# Reviewing a minibinder against a hemerythrin-like protein

A glycine, with no side chain to cover its backbone, lay among leucines and charged residues on a helical face of the target, a hemerythrin-like metal-binding protein from Thermodesulfobium. All structures and binding effects described here were computed, not measured.

Target sequence: MKAIKKFRYRFMGELNDRGVLMDDENMRVEWTPDFETGIEIIDAQHKKLFENINELLDSCEKGEAKEGVIKIFNFLEKYVIFHFGTEEDLMIKYRYPNYYQHRMLHDRFIIDMNGLKREFLKNGISDSFLLLIKHFVIDWLKYHIGGEDKRLGIYLMRFPEIVHS

Starting 90-residue minibinder: DAVVRIFKEAVNSFRSDVEDYLEDVANAGDDGDEQRELADQKLFLFFKYRIFKKLLKRALKRVKDPKVRKRLKRLLRSLKRYYRLVLRAQ

Here is the predicted structure of the unmutated complex.
Amino acid sequence: MKAIKKFRYRFMGELNDRGVLMDDENMRVEWTPDFETGIEIIDAQHKKLFENINELLDSCEKGEAKEGVIKIFNFLEKYVIFHFGTEEDLMIKYRYPNYYQHRMLHDRFIIDMNGLKREFLKNGISDSFLLLIKHFVIDWLKYHIGGEDKRLGIYLMRFPEIVHS
Amino acid sequence: DAVVRIFKEAVNSFRSDVEDYLEDVANAGDDGDEQRELADQKLFLFFKYRIFKKLLKRALKRVKDPKVRKRLKRLLRSLKRYYRLVLRAQ
């Protein structure tokens, strides 16, 4: 509907700030080397997460039916849980000092993602939902993938079997 | 004007969620699963509040039109008022 088109045109121009490249005509996120953790399995899973995020954003831009969007949301959720499990297993195996703090960020991400699903189920693709999903993605990319996961990567690179994998 | 319409919808959505939360708190028993659901709901309200507050403040820094600024300030005050109801319900 016209509300989705109107939101994309105006909202994207006003919220693109602090070096995150998302313009008025593009709801895609682009993976760059700046996101690399140096840990091969984590980086591969991060690239897959970017693909899944773009599928969700594309479905919102296209105005797909509610059932189609929720299927994409559920697939992303399952993959995120799988990916967090990979990181948590590595943190446990190598006794990461900030394990509990990092795990709390994972738990909070899941709570917020479930809240966004409820927002979508209640209101559909609304201006409120688009504001929230976009900032959820931006904050996750900037602070979690580009921040916390890179700190984990630096720690893991200390171990020979990680380096020689 | 588009910026006012967008934030008005966002604040109205937040108000509706706060009203639902307050009703759920009032009707809740001491069941552990029910109390956990309320805690998760409260955390998500905090997430929405932080995002909408940040964006409203950013818009106020950029908008010069006094009429638009007045409307945005009113929306920010409403957002803050609704969130205070959440904090008092604990």
């Amino acid at each position: 509907m016209k509300a989705i088109k109107k939101f994309r045109y105006r909202f994207m121009g006003e919220l693109n700030d602090r070096g995150v490249l998302m313009d008025d005509e593009n709801m895609r996120v682009e993976w760059t080397p700046d996101f690399e953790t140096g840990i091969e399995i984590i980086d591969a899973q991060h690239k897959k997460l970017f693909e899944n995020i773009n599928e969700l954003l594309d479905s919102c831009e296209k105005g797909e039916a509610k059932e189609g969007v929720i299927k994409i949301f559920n697939f992303l959720e399952k993959y995120v849980i799988f990916h967090f499990g990979t990181e948590e297993d590595l943190m446990i195996k190598y006794r990461y000092p900030n394990y509990y703090q990092h795990r709390m960020l994972h738990d909070r991400f899941i709570i917020d993602m479930n809240g966004l699903k409820r927002e979508f189920l209640k209101n559909g693709i609304s201006d409120s939902f688009l504001l929230l999903i976009k900032h959820f993605v931006i904050d996750w990319l900037k602070y979690h993938i580009g921040g916390e996961d890179k700190r984990l990567g630096i720690y893991l690179m200390r171990f020979p079997e990680i380096v020689h994998s | 004007d588009a910026v006012v319409r967008i934030f008005k919808e966002a604040v109205n959505s937040f108000r509706s969620d706060v009203e639902d939360y307050l009703e759920d708190v009032a009707n809740a028993g001491d069941d552990g699963d029910e109390q956990r659901e309320l805690a998760d709901q409260k955390l998500f309200l905090f997430f929405k509040y932080r995002i909408f507050k940040k964006l409203l403040k950013r818009a106020l820094k950029r908008v010069k039109d006094p009429k638009v600024r007045k409307r945005l300030k009113r929306l920010l005050r409403s957002l803050k008022r609704y969130y205070r109801l959440v904090l008092r319900a604990q």

That glycine, target Gly115, met Phe44 on the binder's helix 2. Each mutant was compared with the reference, the best design up to that point. Residues belong to the binder unless marked as the target's.

## 1. I51V

Ile51, on helix 2, rested against target Leu132 and His135. I51V made for a better predicted binder and became the reference. Valine kept both contacts, suggesting that a smaller hydrophobic side chain sufficed. Elsewhere, Arg5 gained a salt bridge to target Asp127, and Ile6 left target Leu131.

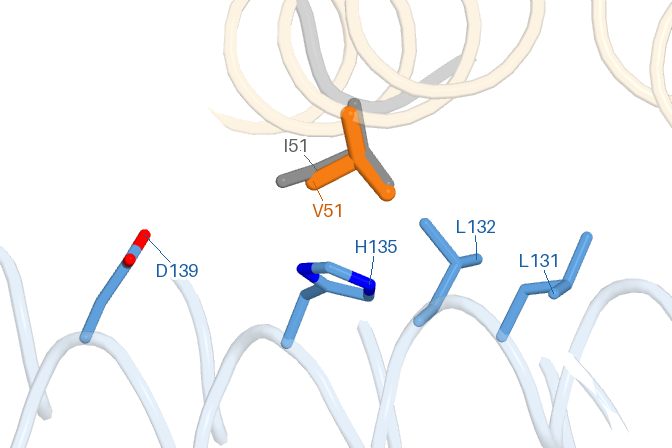
I51V beside target Leu132 and His135, with the old side chain gray, the new one orange and target residues blue. Throughout, dashed lines are the polar contacts of just the one model drawn; the text follows the consensus of the predictions, so the two can differ.

## 2. Q41R/V63I

Neither Gln41 on helix 2 nor Val63 in a loop touched the target steadily. With Q41R/V63I, predicted affinity climbed, and both mutations were carried forward. Arg41 only grazed target Arg118 and Ile63 found no partner, so the contacts left the gain unexplained.

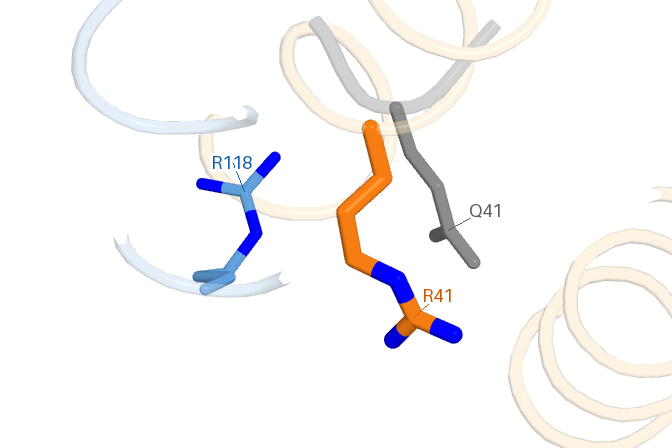
Q41R beside target Arg118.

## 3. S13V/D17R

On helix 1, Ser13 hydrogen-bonded to target Glu119, while Asp17 sat near that glutamate and formed a salt bridge with target Lys122. Modelled binding was far weaker than in the reference, and no reliable placement emerged. Valine's missing hydroxyl or repulsion between arginine and the lysine could have been responsible.

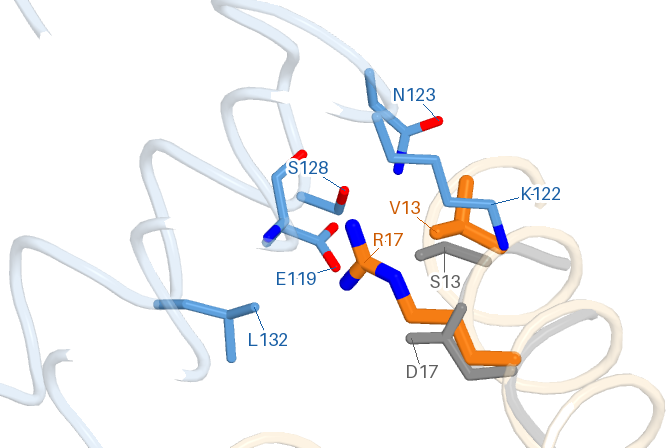
S13V/D17R laid onto the reference pose, near target Glu119 and Lys122.

## 4. D17R/K70R/R71K

Asp17 paired with target Lys122, whereas Lys70 and Arg71 on helix 3 had no lasting target contacts. Expected binding was far weaker than the reference's, with the binder's position uncertain. Since the helix 3 swaps preserved charge, the reversal at position 17 was the likelier cause.

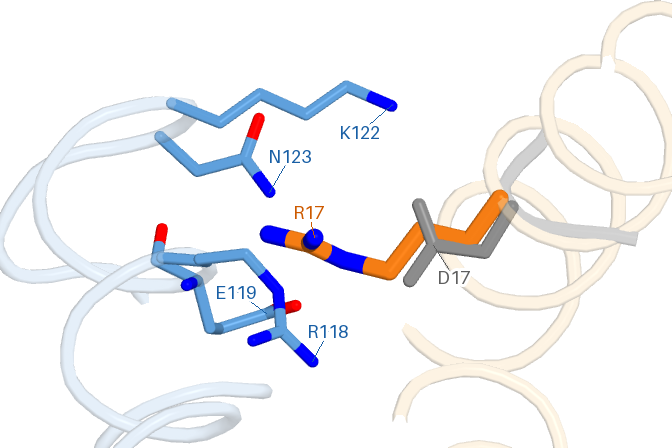
D17R overlaid on the reference pose, near target Glu119 and Lys122.

## 5. R5L/D40E/F46H

Arg5 on helix 1 no longer had a steady target partner. On helix 2, Asp40 leaned on target Ile111 and Phe46 brushed target Arg108. The computed outcome was flat for binding, and the reference stayed. The replacements reproduced those contacts, suggesting some tolerance at these positions.

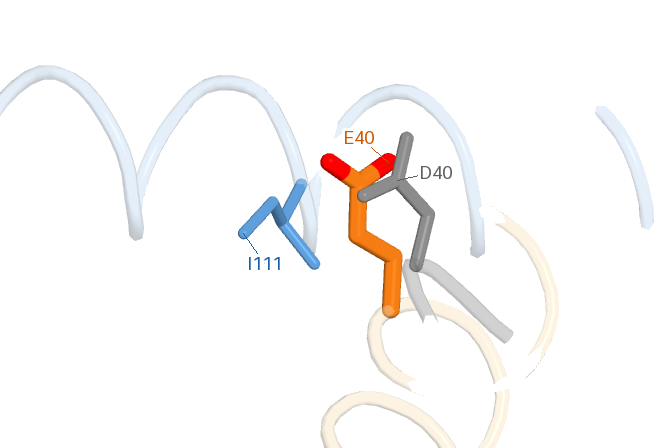
D40E beside target Ile111.

## 6. K48M/R62K

On helix 2, Lys48 formed a salt bridge with target Glu119 and lay against target Leu132, while Arg62 had no stable contact. This mutant was predicted to bind far less avidly than the reference, and it lacked a dependable pose. Losing the salt bridge may have mattered in this sequence, but neither mutation was tested alone.

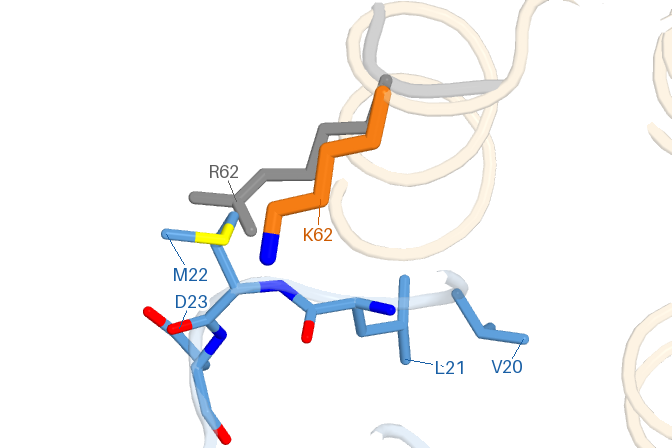
R62K laid onto the reference pose, near target Val20, Leu21 and Met22.

## 7. D20E

Asp20 on helix 1 also formed a salt bridge with target Lys122. D20E made for an essentially unchanged binder in the prediction and was not kept. Glutamate preserved the bridge, so charge probably mattered more than length.

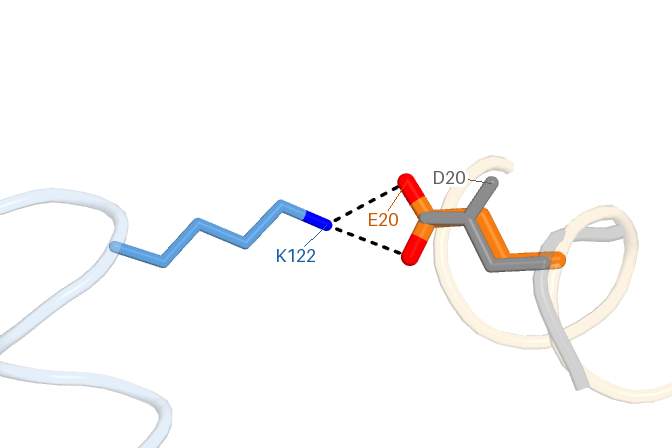
D20E beside target Lys122.

## 8. D17R/D20E

Asp17 and Asp20 shared target Lys122. With D17R/D20E, predicted affinity fell steeply, and the complex could not be placed reliably. Because D20E alone was neutral, the loss pointed to D17R. Arginine might have suited nearby target Glu119, but an acid facing the lysine apparently counted for more.

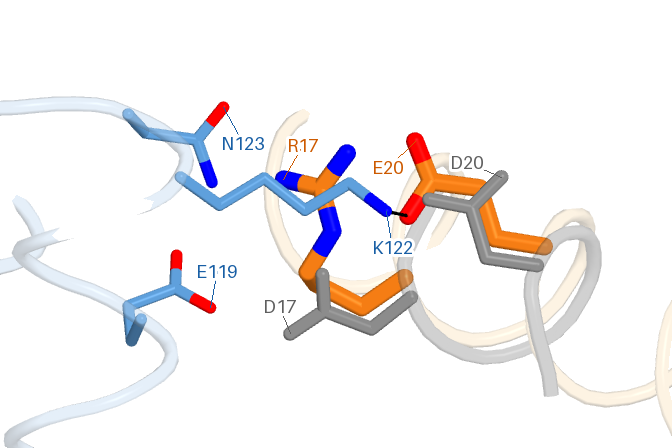
D17R/D20E near target Glu119, Lys122 and Asn123.

## 9. R5L/F44Y/F52L

Arg5 lacked a steady contact. On helix 2, Phe44 covered target Asp112, Gly115 and Leu116, and Phe52 covered target Ser128, Leu131 and Leu132. The modelled association was much weaker than in the reference.

Tyr44 kept target Gly115 but otherwise lay against target Arg118 and Glu119, hydrogen-bonding to the latter. Leu52 scarcely reached target Leu131, and Glu9 and Ser13 lost hydrogen bonds to the target. Disrupted aromatic packing probably outweighed the new bond, though each mutation's share was unresolved.

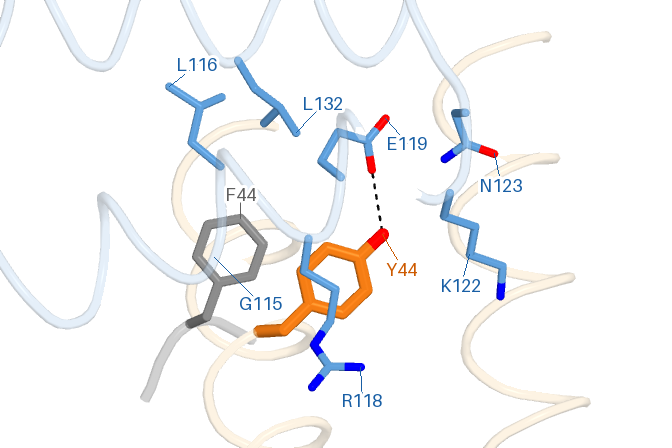
F44Y among target Gly115, Leu116, Arg118 and Glu119.

## 10. F47L/R58Y/A59T

Along helix 2, Phe47 pressed against target Asp112, Leu132 and Phe136, Arg58 skimmed target His135, and Ala59 had no regular partner. Binding was expected to be weaker than the reference's.

Leu47 retained only target Asp112, Tyr58 reached target Leu15 and Asp17, and Thr59 grazed target Phe11. These additions seemingly could not replace the phenylalanine's hydrophobic contacts.

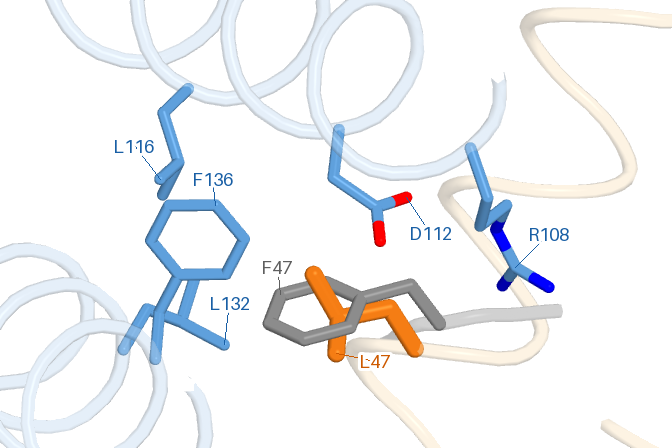
F47L near target Asp112, Leu132 and Phe136.

## 11. I6E/S13A/V51A

Ile6 on helix 1 touched target Asp127, Ser13 hydrogen-bonded to target Glu119, and Val51 met target Leu132 and His135. The computed outcome was strongly negative for binding, with no trustworthy pose. An acid beside the aspartate, a lost hydroxyl and thinner packing were all plausible causes.

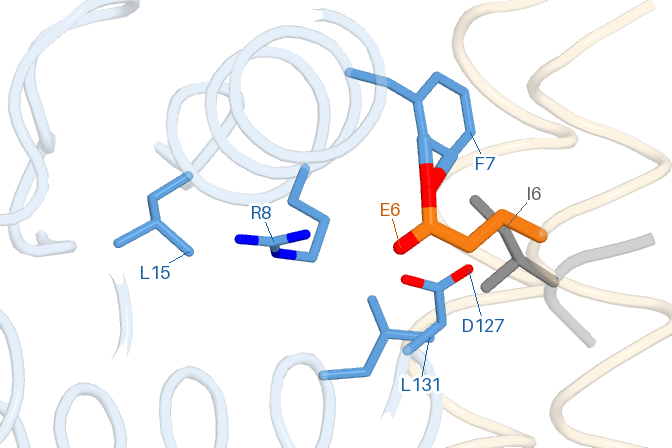
I6E near target Leu15, Asp127 and Leu131.

## 12. F46E/K48M/R62K

Phe46 brushed target Arg108, Lys48 engaged target Glu119 and Leu132, and Arg62 had no steady partner. This mutant was predicted to bind more avidly and became the reference.

Met48 gave up the salt bridge but stayed on target Leu132, a suitable partner for its nonpolar chain. Lys62 reached target Gly19, and Ala2 met target Glu14. Only F46E distinguished this design from mutant 6, so it accounted for the turnaround in this background. Attraction to target Arg108 may have helped, but Glu46's contact there was too slight for a clear explanation.

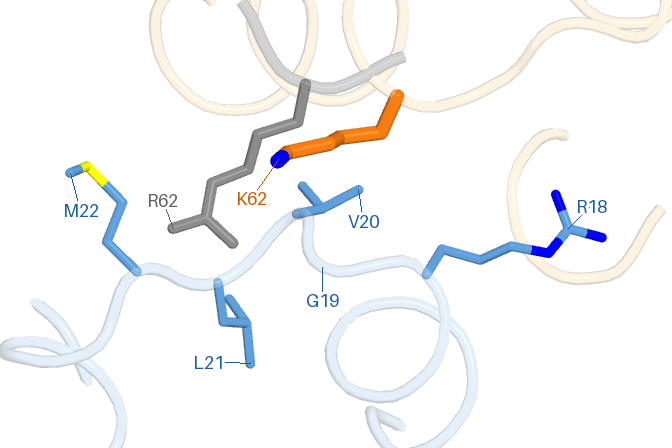
R62K beside target Gly19, Val20 and Leu21.

## 13. V3T/E9Q

On helix 1, Val3 rested on target Leu15 and Arg18. Glu9 hydrogen-bonded to the backbone of target Asp127 and Ser128, close to the aspartate's like charge. Modelled binding was about as strong as in the reference, which was retained.

Thr3 kept target Leu15 and hydrogen-bonded to target Arg18, while Gln9 preserved the backbone bonds without the repulsion. Ser13 gained a hydrogen bond to target Asn123, and Ile63 met target Arg18. The added polar contacts perhaps only repaid the cost of displacing water.

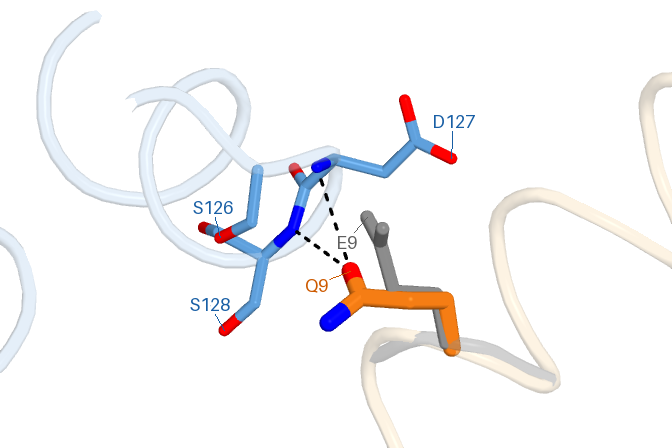
E9Q beside target Ser126, Asp127 and Ser128.

## 14. S13N/D20G/L55H

Ser13 lightly touched target Glu119, Asn123 and Ser128, Asp20 paired with target Lys122, and Leu55 on helix 2 lay against target Leu131 and His135. Expected binding was far weaker than the reference's, and no convincing arrangement emerged. Glycine removed an acid and may have loosened helix 1, while histidine may have suited the leucine's site poorly. Asparagine could also have contributed.

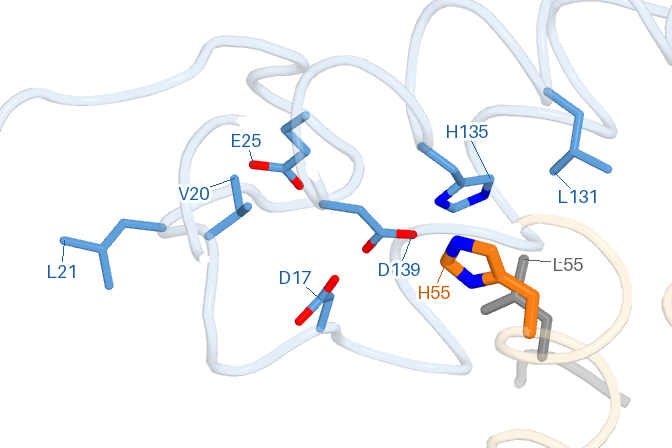
L55H near target Leu131 and His135.

## 15. K54E

Lys54 on helix 2 made glancing contact with target Glu25 and His135. The computed effect on binding was flat, and the reference stood. Glu54 still grazed the histidine, but the binder shifted, separating Ala2, Ile6 and Phe52 from target Glu14, Leu15 and Ser128, respectively. Charge at this edge seemed to matter little.

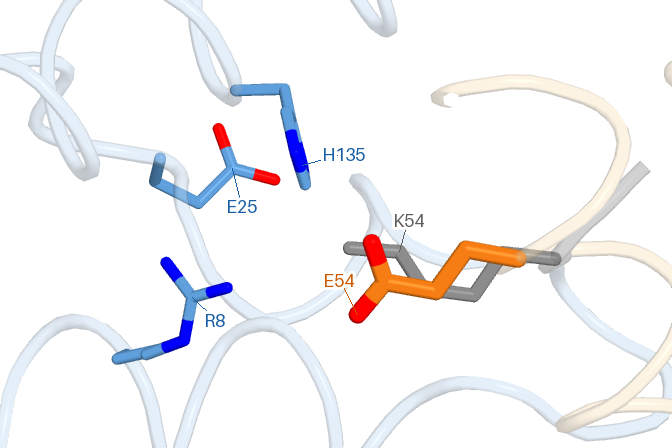
K54E near target Glu25 and His135.

## 16. E9H/V51E/A59W

Glu9 held the backbone of target Asp127 and Ser128, Val51 met target Leu132 and His135, and Ala59 now touched target Val20. The mutant was predicted to bind far less avidly than the reference, and its placement was unresolved. A charge against the leucine was a plausible cause, as were tryptophan's bulk and disturbed backbone hydrogen bonds.

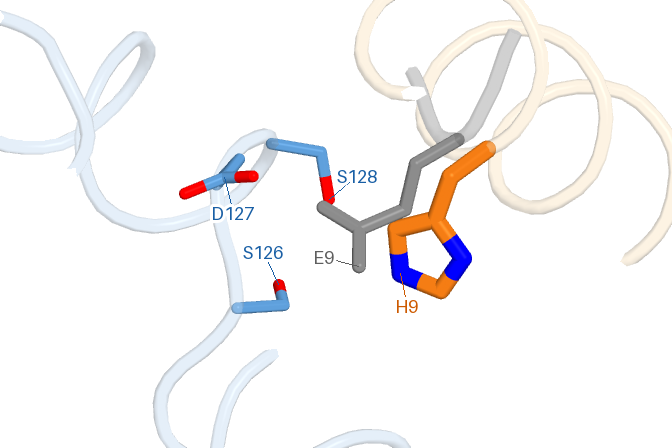
E9H laid onto the reference pose, near target Asp127 and Ser128.

## What the predictions favored

Mutant 12 was the best design. It carried Q41R/F46E/K48M/I51V/R62K/V63I and was predicted to bind far better than the start, through a confidently modelled interface.

Final sequence: DAVVRIFKEAVNSFRSDVEDYLEDVANAGDDGDEQRELADRKLFLEFMYRVFKKLLKRALKKIKDPKVRKRLKRLLRSLKRYYRLVLRAQ

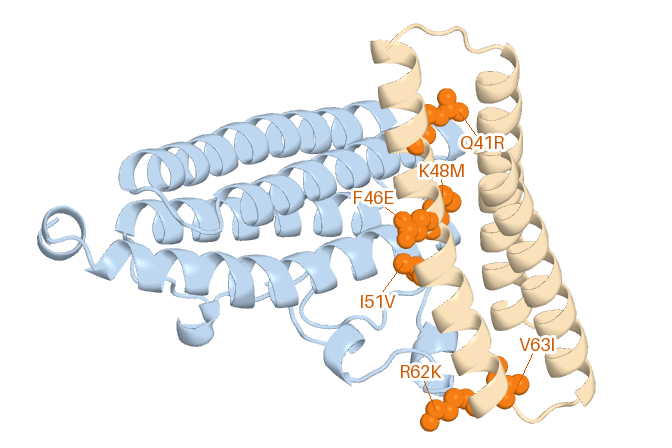
The final complex, with the target pale blue, the binder pale orange and side chains that differ from the start as orange spheres.

The predictions favored a hydrophobic face on helix 2. Phenylalanines at 44, 47 and 52 covered target Gly115, Leu116, Leu131, Leu132 and Phe136, supported by a compact valine at 51 and leucine at 55. Methionine at 48, paired with Lys62, was favored only alongside Glu46.

On helix 1, they favored acids at 17 and 20 facing target Lys122, and glutamate or glutamine at 9 to hydrogen-bond with the target's backbone. Positions 5, 40 and 54 appeared tolerant.

The clearest thing to avoid was arginine at 17. With less certainty, because the mutations came in groups, the predictions also disfavored replacing Ser13 or the three central phenylalanines, and putting polar side chains at 51 or 55.